A glutamate on a short helix stands out at this site on a YhcH/YjgK/YiaL family protein from Atopobium, with hydrophobic patches to either side. The binder is a 90-residue miniprotein. All structures and effects described here come from a structural model and remain unverified predictions.

Target sequence: MLVSRLEDVHKYLAYTTRFEKAFTWLRTADLASLPLGVHIIDGDRITANIQEFDTVSSSEKAYEAHRRYADIHYVIAGEELVSIAHISQVQPLQAFDEQADFCLYSEPASCMLVPLQADEFVVAYPEDAHKPGCALTAPSHIRKVCIKVLVSD

Starting binder: GKKRRELSGNPMTLSEKDRKEFRKKIREAMGKILGADPDDLKVYLRPSNSDDIVVYVYDKKTGAVYQVTVKAYVSDDDVDVEITNIKRLN

Predicted structure:
Amino acid sequence: MLVSRLEDVHKYLAYTTRFEKAFTWLRTADLASLPLGVHIIDGDRITANIQEFDTVSSSEKAYEAHRRYADIHYVIAGEELVSIAHISQVQPLQAFDEQADFCLYSEPASCMLVPLQADEFVVAYPEDAHKPGCALTAPSHIRKVCIKVLVSD
Amino acid sequence: GKKRRELSGNPMTLSEKDRKEFRKKIREAMGKILGADPDDLKVYLRPSNSDDIVVYVYDKKTGAVYQVTVKAYVSDDDVDVEITNIKRLN
């Protein structure tokens, strides 16, 4: 799914080789067997983070965004809800953490709700404030991959 | 049983009951440290791969946000937390 502003169209025409490499890795890796934690796909340009946890109430999490990397949130097993709002619709809760490439954000007035089942994904670019790992109806176990793709060089 | 274990890394592996107690204990400990009412504090969770548990504490009264590193211990009857580091983010 791609929902964006016309001023950002050029961002989705860039880095196509990196995204192709990331999705090829998703199709070919033994995702169910990989150890939890970070796996390097292409230096600092592409990494995969294998995670397992129980989804939580939306109120237990804040929105987050990155400046240097886009996120691919892919479900291996289980389900999650990912909430997304344009960065202009949220306020920072902190100074941007340049070292972690990370900031927390307030609740927006409105958002997109993206339910993900196994083998589904959403891509969050730097303009996409997002709240992943939420329960659809009740907490449930999830195994997922968060891929970071460098989009700032 | 009654055996106490140290929680590694990711508080989102806790049951809903234990996670509620975990957040409560963090609010109480941070309230004492900050001189704040625990009911004015909110704890945000993120999954983590590290051995350290890192949470984010928002003080609704002042607007302050803290990155808080904790150690947590879980048993059948209780959750205990120890604040090991606090970094103000704003």

At the outset, the binder's R19 and R23 pair with that glutamate, E60, while its M12 lies against target F53 and V56. Its strands and nearby loops cover the target's K61, A62, L93, F102 and L104. Every replacement is in the binder, and each step is compared with the current lead, initially the starting design.

## Step 1: helix and loop

Q: What does E16R+R23Y+L45F+R46L do?

A: It is predicted to impair binding severely. The model cannot place the variant reliably. Binder R23 and R46 form salt bridges with target E60 and E64, which tyrosine and leucine cannot do. That is a plausible cause, though four simultaneous replacements leave the blame uncertain.

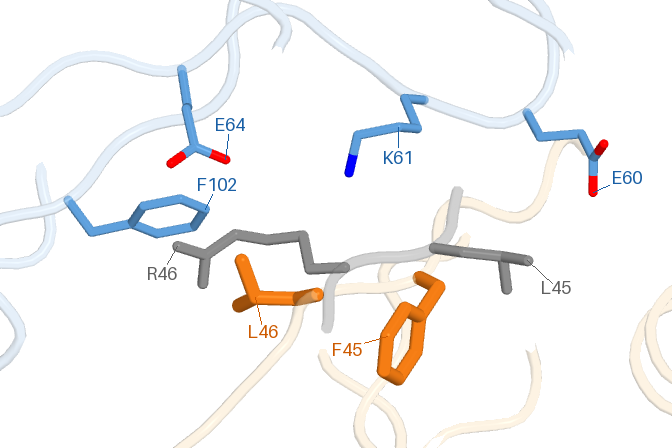
R46L and L45F are laid onto the earlier pose near target E60, K61, E64 and F102, with old side chains gray, new ones orange and target residues blue. These views use one predicted model apiece and draw its polar contacts as dashes; the text follows the consensus of the predictions, so the two can differ.

## Step 2: reversing two charges

Q: How does R19E+K42E fare?

A: This pair is predicted to impair binding greatly, and no dependable complex emerges. Binder R19 pairs with target E60, so a glutamate there would probably be repelled. Glutamate also cannot donate the hydrogen bond that binder K42 gives to the backbone of target S59.

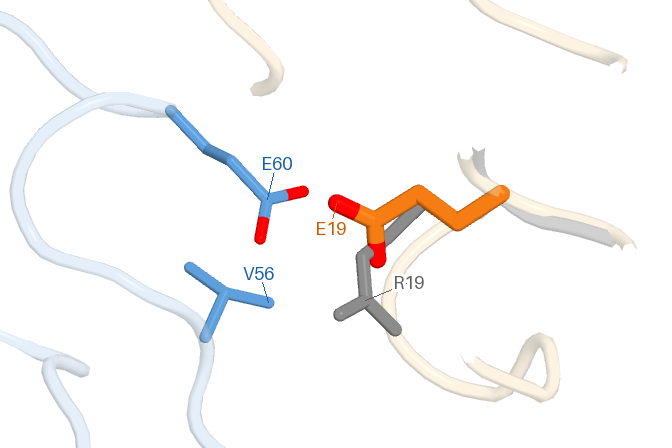
R19E is overlaid on the earlier pose beside target V56 and E60.

## Step 3: helix and sheet

Q: What follows from R19A+R23M+K42D+Y56W?

A: A large predicted impairment of binding, with the pose left uncertain. Target E60 loses both arginine partners, and the lysine reaching target S59 becomes an acid. These losses could mask whatever tryptophan does against target F102 and L104.

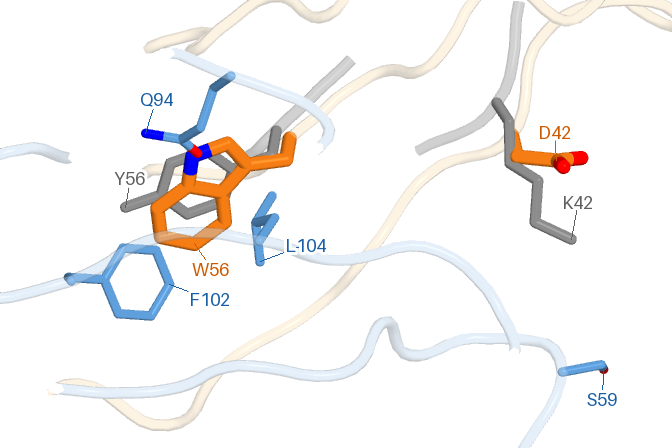
Y56W and K42D appear with target S59, Q94, F102 and L104.

## Step 4: two lysines

Q: What about R19K+L89K?

A: Binding is predicted to be impaired. No trustworthy pose is available to explain it. Lysine keeps the charge at binder position 19 but lacks arginine's broad, forked tip for engaging target E60. At position 89, a charged side chain replaces a leucine resting on target Q94.

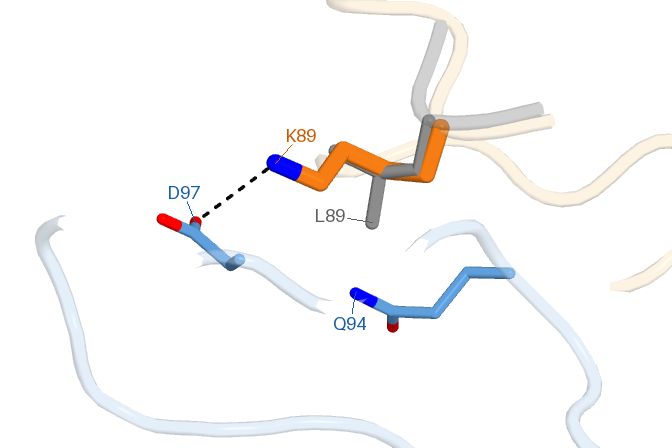
L89K is shown near target Q94 and D97.

## Step 5: the first strand and its loop

Q: How does the binder respond to K42Q+L45K?

A: The pair is predicted to impair binding sharply. Its placement is unresolved. Glutamine may be too short to reach target S59 as lysine does. Binder L45 bonds to target E60 and K61 through its backbone, so any harm from replacing it may be indirect, through the loop's shape.

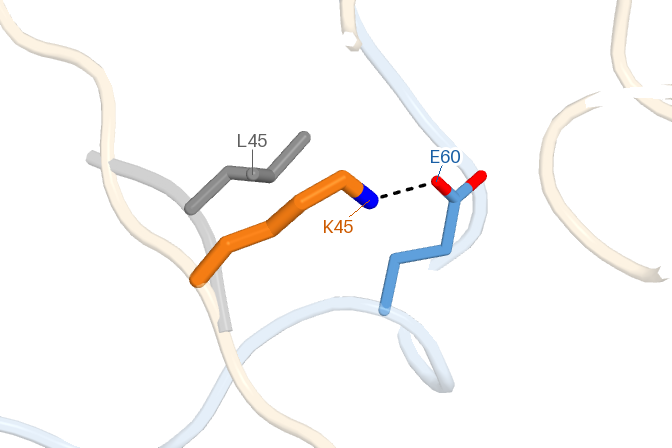
L45K is drawn beside target E60.

## Step 6: along the loop

Q: What is the effect of R46Q+N49L?

A: It is predicted to impair binding, and the model settles on no reliable arrangement. Neutral glutamine gives up the salt bridge to target E64, while leucine cannot keep the side-chain hydrogen bond between the binder's N49 and the target's N49. Either could matter.

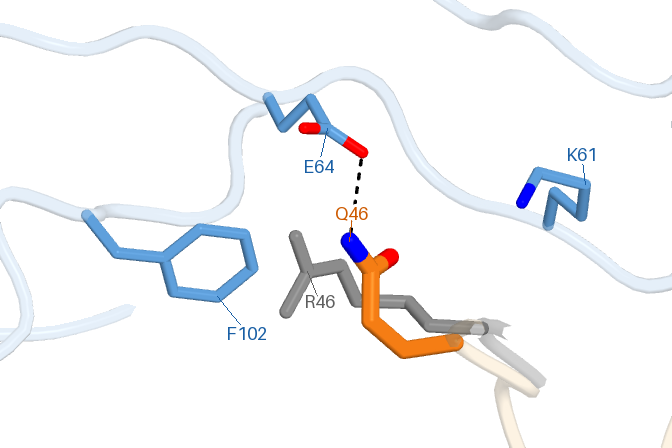
R46Q is seen with target K61, E64 and F102.

## Step 7: neighbours in the loop

Q: Where does R46E+P47V lead?

A: To a predicted impairment of binding. Binder E46 still touches target F102 and finds a salt bridge with K61, but it sits close to the like-charged E64. Valine keeps proline's contacts with target Q51 and F53, though it may loosen the loop. Binder L45 gains packing on target E60 but loses its hydrogen bond to K61.

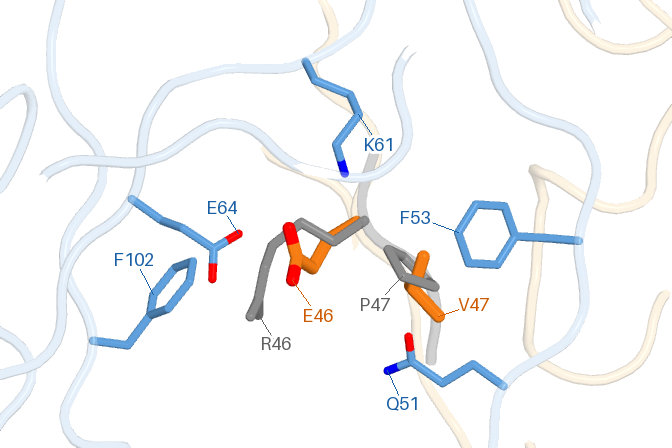
R46E and P47V are shown among target Q51, F53, K61, E64 and F102.

## Step 8: an early loop and the third strand

Q: What does S8K+V65L do?

A: It is predicted to improve binding and becomes the current lead. Binder V65 reaches only target L93, whereas the longer leucine also meets Q94 and L104, and binder Y58 now rests on L93 too. Position 8 has no lasting target contact before or after, so fuller hydrophobic packing is the likelier explanation.

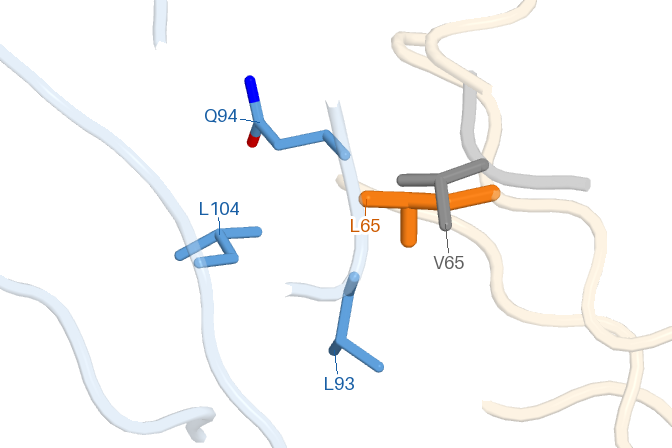
V65L is pictured with target L93, Q94 and L104.

## Step 9: across the interface

Q: How does E16M+R19W+N49Q+L65Y compare?

A: Binding is predicted to be heavily impaired. No convincing pose results. Tryptophan removes one salt bridge to target E60, and tyrosine puts a rigid ring where leucine fits against target L93 and L104. The four effects cannot be separated.

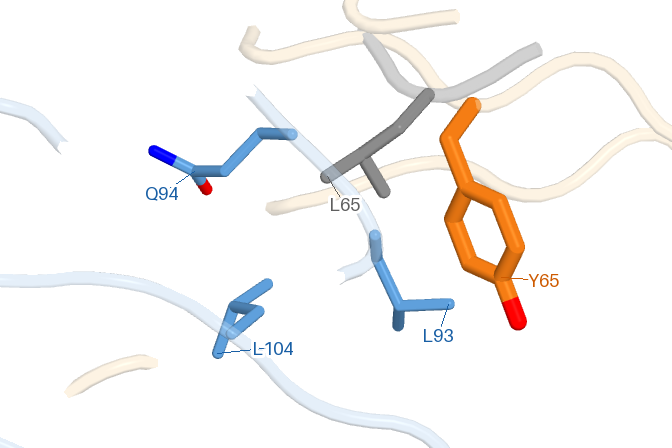
L65Y is displayed against target L93, Q94 and L104.

## Step 10: around the start of the helix

Q: What happens with M12E+E16P?

A: These replacements are predicted to impair binding drastically, leaving the binder's position in doubt. Glutamate would bring charge onto target F53 and V56, where methionine offers a nonpolar surface. Binder E16 only grazes target P139, but proline could disturb the helix carrying R19 and R23.

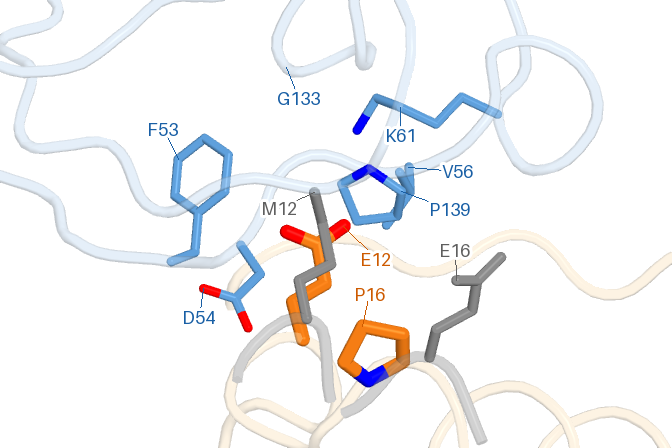
M12E and E16P appear near target F53, D54, V56 and P139.

## Step 11: in and around the sheet

Q: What comes of Y44F+D51E+I53V+G63K?

A: The set is predicted to improve binding, and all four replacements carry forward. Binder F44 lies on target K61 and A62 just as tyrosine does, so the hydroxyl seems dispensable. The other three positions make no persistent target contact. The contacts do not explain the gain.

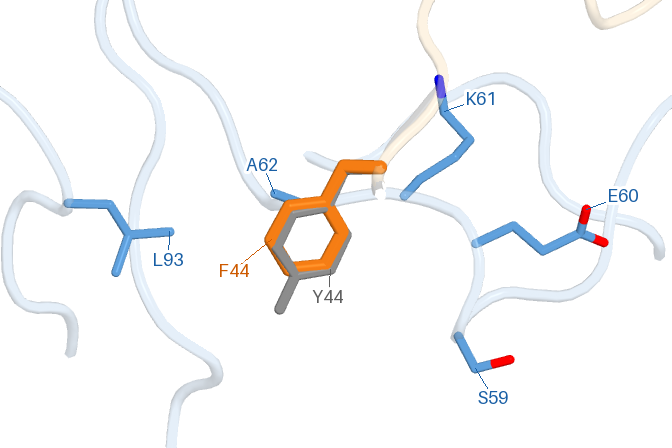
Y44F is drawn with target K61, A62 and L93.

## Step 12: two loops

Q: How does R46Q+L89G fare?

A: It is predicted to impair binding. Binder Q46 stays on target F102 and hydrogen-bonds to K61 and E64, but the salt bridge is gone. Glycine keeps the backbone bond to target A95 while losing leucine's packing on Q94. Both losses may outweigh a new contact between binder L45 and target E60.

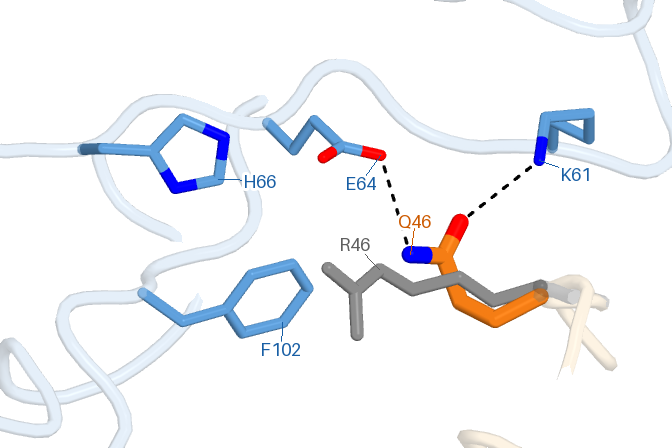
R46Q is shown beside target K61, E64 and F102.

## Step 13: charges on the helix

Q: What is the result of E16D+R19K?

A: Binding is predicted to be impaired, although both charges are conserved. Binder K19 still touches target V56 but bonds to the backbone of D54 instead of pairing with E60, which suggests that arginine's shape matters. Binder D16 now packs against target P139 and binder P47 against Q51, while binder L89 loses its backbone bond to target A95.

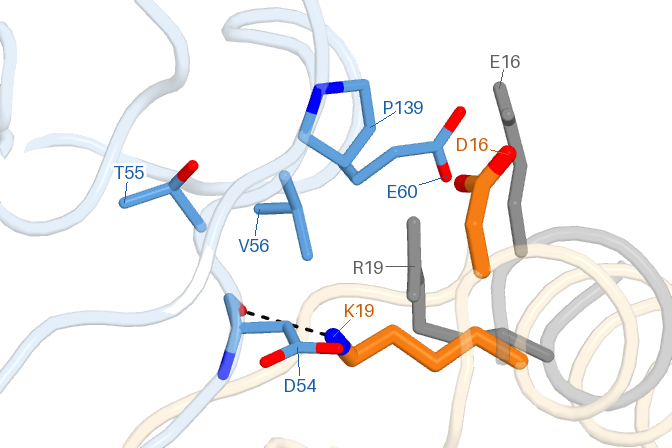
R19K and E16D are seen with target D54, V56, E60 and P139.

## Step 14: a loop and the third strand

Q: What about L14R+L65F?

A: The combination is predicted to impair binding. Position 14 only brushes target D54 either way, and phenylalanine meets the same target L93, Q94 and L104 as leucine. Elsewhere, binder T13 gains contact with target F53, but R19 loses packing on target E60 and L45 its bond to target K61. The ring may shift how the binder sits.

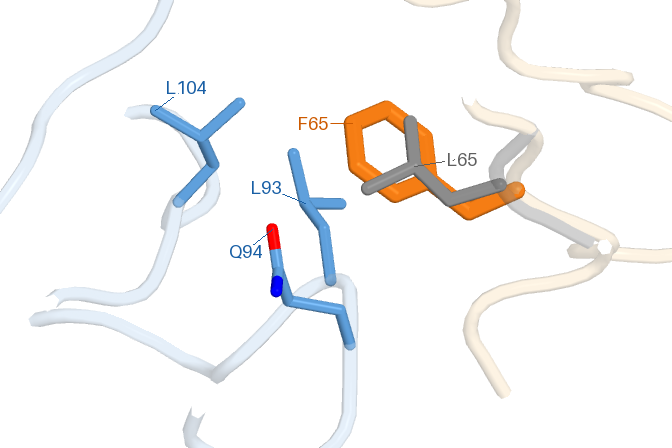
L65F is pictured against target L93, Q94 and L104.

## Step 15: adjacent strands

Q: What does Y56W+L65M do?

A: It is predicted to improve binding, making it the current lead. The partners are unchanged: target F102 and L104 for binder W56, and target L93, Q94 and L104 for binder M65. A broader ring beside a flexible chain may fit this patch more closely, though neither can be credited alone. Step 3 also includes Y56W, but there the E60 salt bridges are removed.

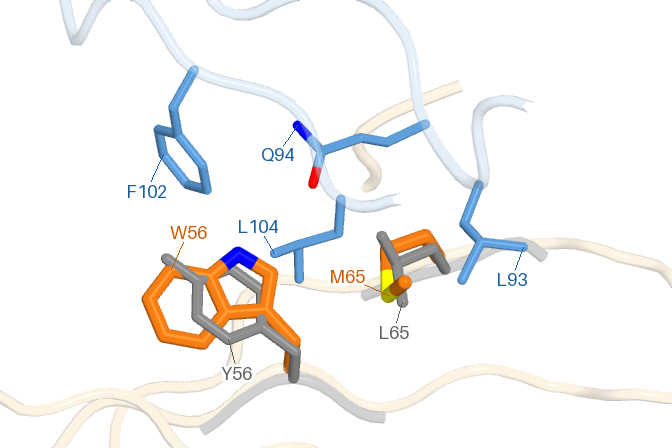
L65M and Y56W are shown with target L93, Q94, F102 and L104.

## Step 16: both methionines

Q: How does M12R+M65V turn out?

A: It is predicted to impair binding markedly. The modelled complex is unreliable. Arginine would put charge on target F53 and V56, near the positive K61, and valine restores the short side chain that earlier reaches only target L93.

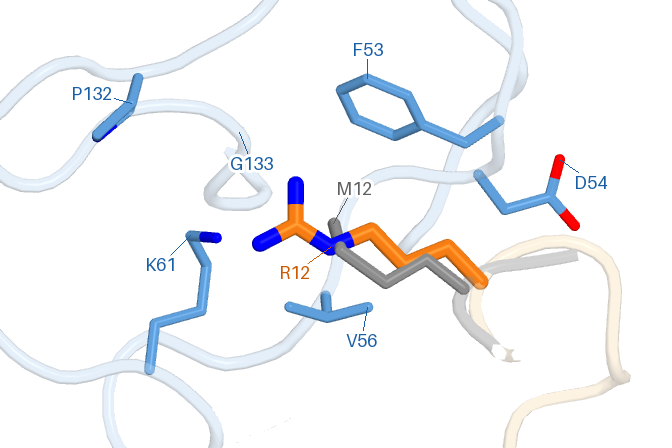
M12R is overlaid on the earlier pose near target F53, D54, V56 and K61.

## Step 17: two small polar residues

Q: What follows from M12N+K42T?

A: A steep predicted impairment of binding, without a credible pose. Asparagine probably covers target F53 and V56 poorly, and threonine is likely too short to reach the backbone of target S59.

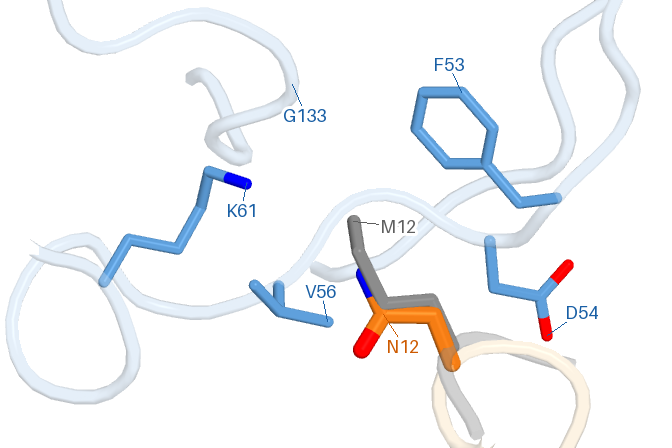
M12N is drawn with target F53, D54, V56 and K61.

## Step 18: loops near either end

Q: What is the effect of M12K+L89S?

A: The pair is predicted to impair binding severely. Both positions keep their contacts, but binder K12 brings its charge close to target K61. Binder L45 loses its bond to that lysine, and binder P47 leaves target F53. Repulsion may contribute, though serine's share is unknown.

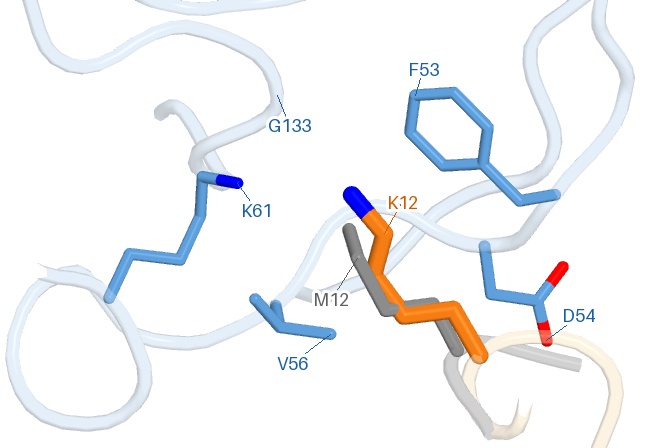
M12K is seen among target F53, D54, V56 and K61.

## The resulting design

The best design is the lead from step 15, carrying S8K+Y44F+D51E+I53V+Y56W+G63K+V65M. It is predicted to bind far better than the start, and its interface is modelled with confidence.

Final binder: GKKRRELKGNPMTLSEKDRKEFRKKIREAMGKILGADPDDLKVFLRPSNSEDVVVWVYDKKTKAMYQVTVKAYVSDDDVDVEITNIKRLN

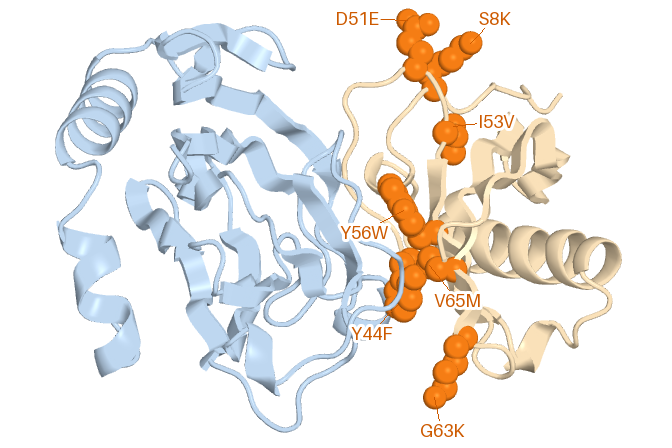
The whole final complex has the target in pale blue, the binder in pale orange and side chains that differ from the start as orange spheres.

## What this target wants

The predictions favor arginines at binder positions 19 and 23 for target E60, and at 46 for target E64 and F102. They also favor keeping binder K42 for the backbone of target S59, and the L45 and P47 loop, whose backbone bonds to target E60 and K61.

Nonpolar side chains suit the flanks: methionine at binder position 12 on target F53 and V56, an aromatic ring at 44 on target K61 and A62, and leucine at 89 on target Q94. The patch around target L93, F102 and L104 is best served by tryptophan at 56 with methionine at 65, supported by binder Y58.

The predictions disfavor charged or polar residues at binder position 12, rings at 65, and any tested substitute for the three arginines or K42, even lysine at 19. Since every step combines replacements, these preferences are inferred from recurring patterns.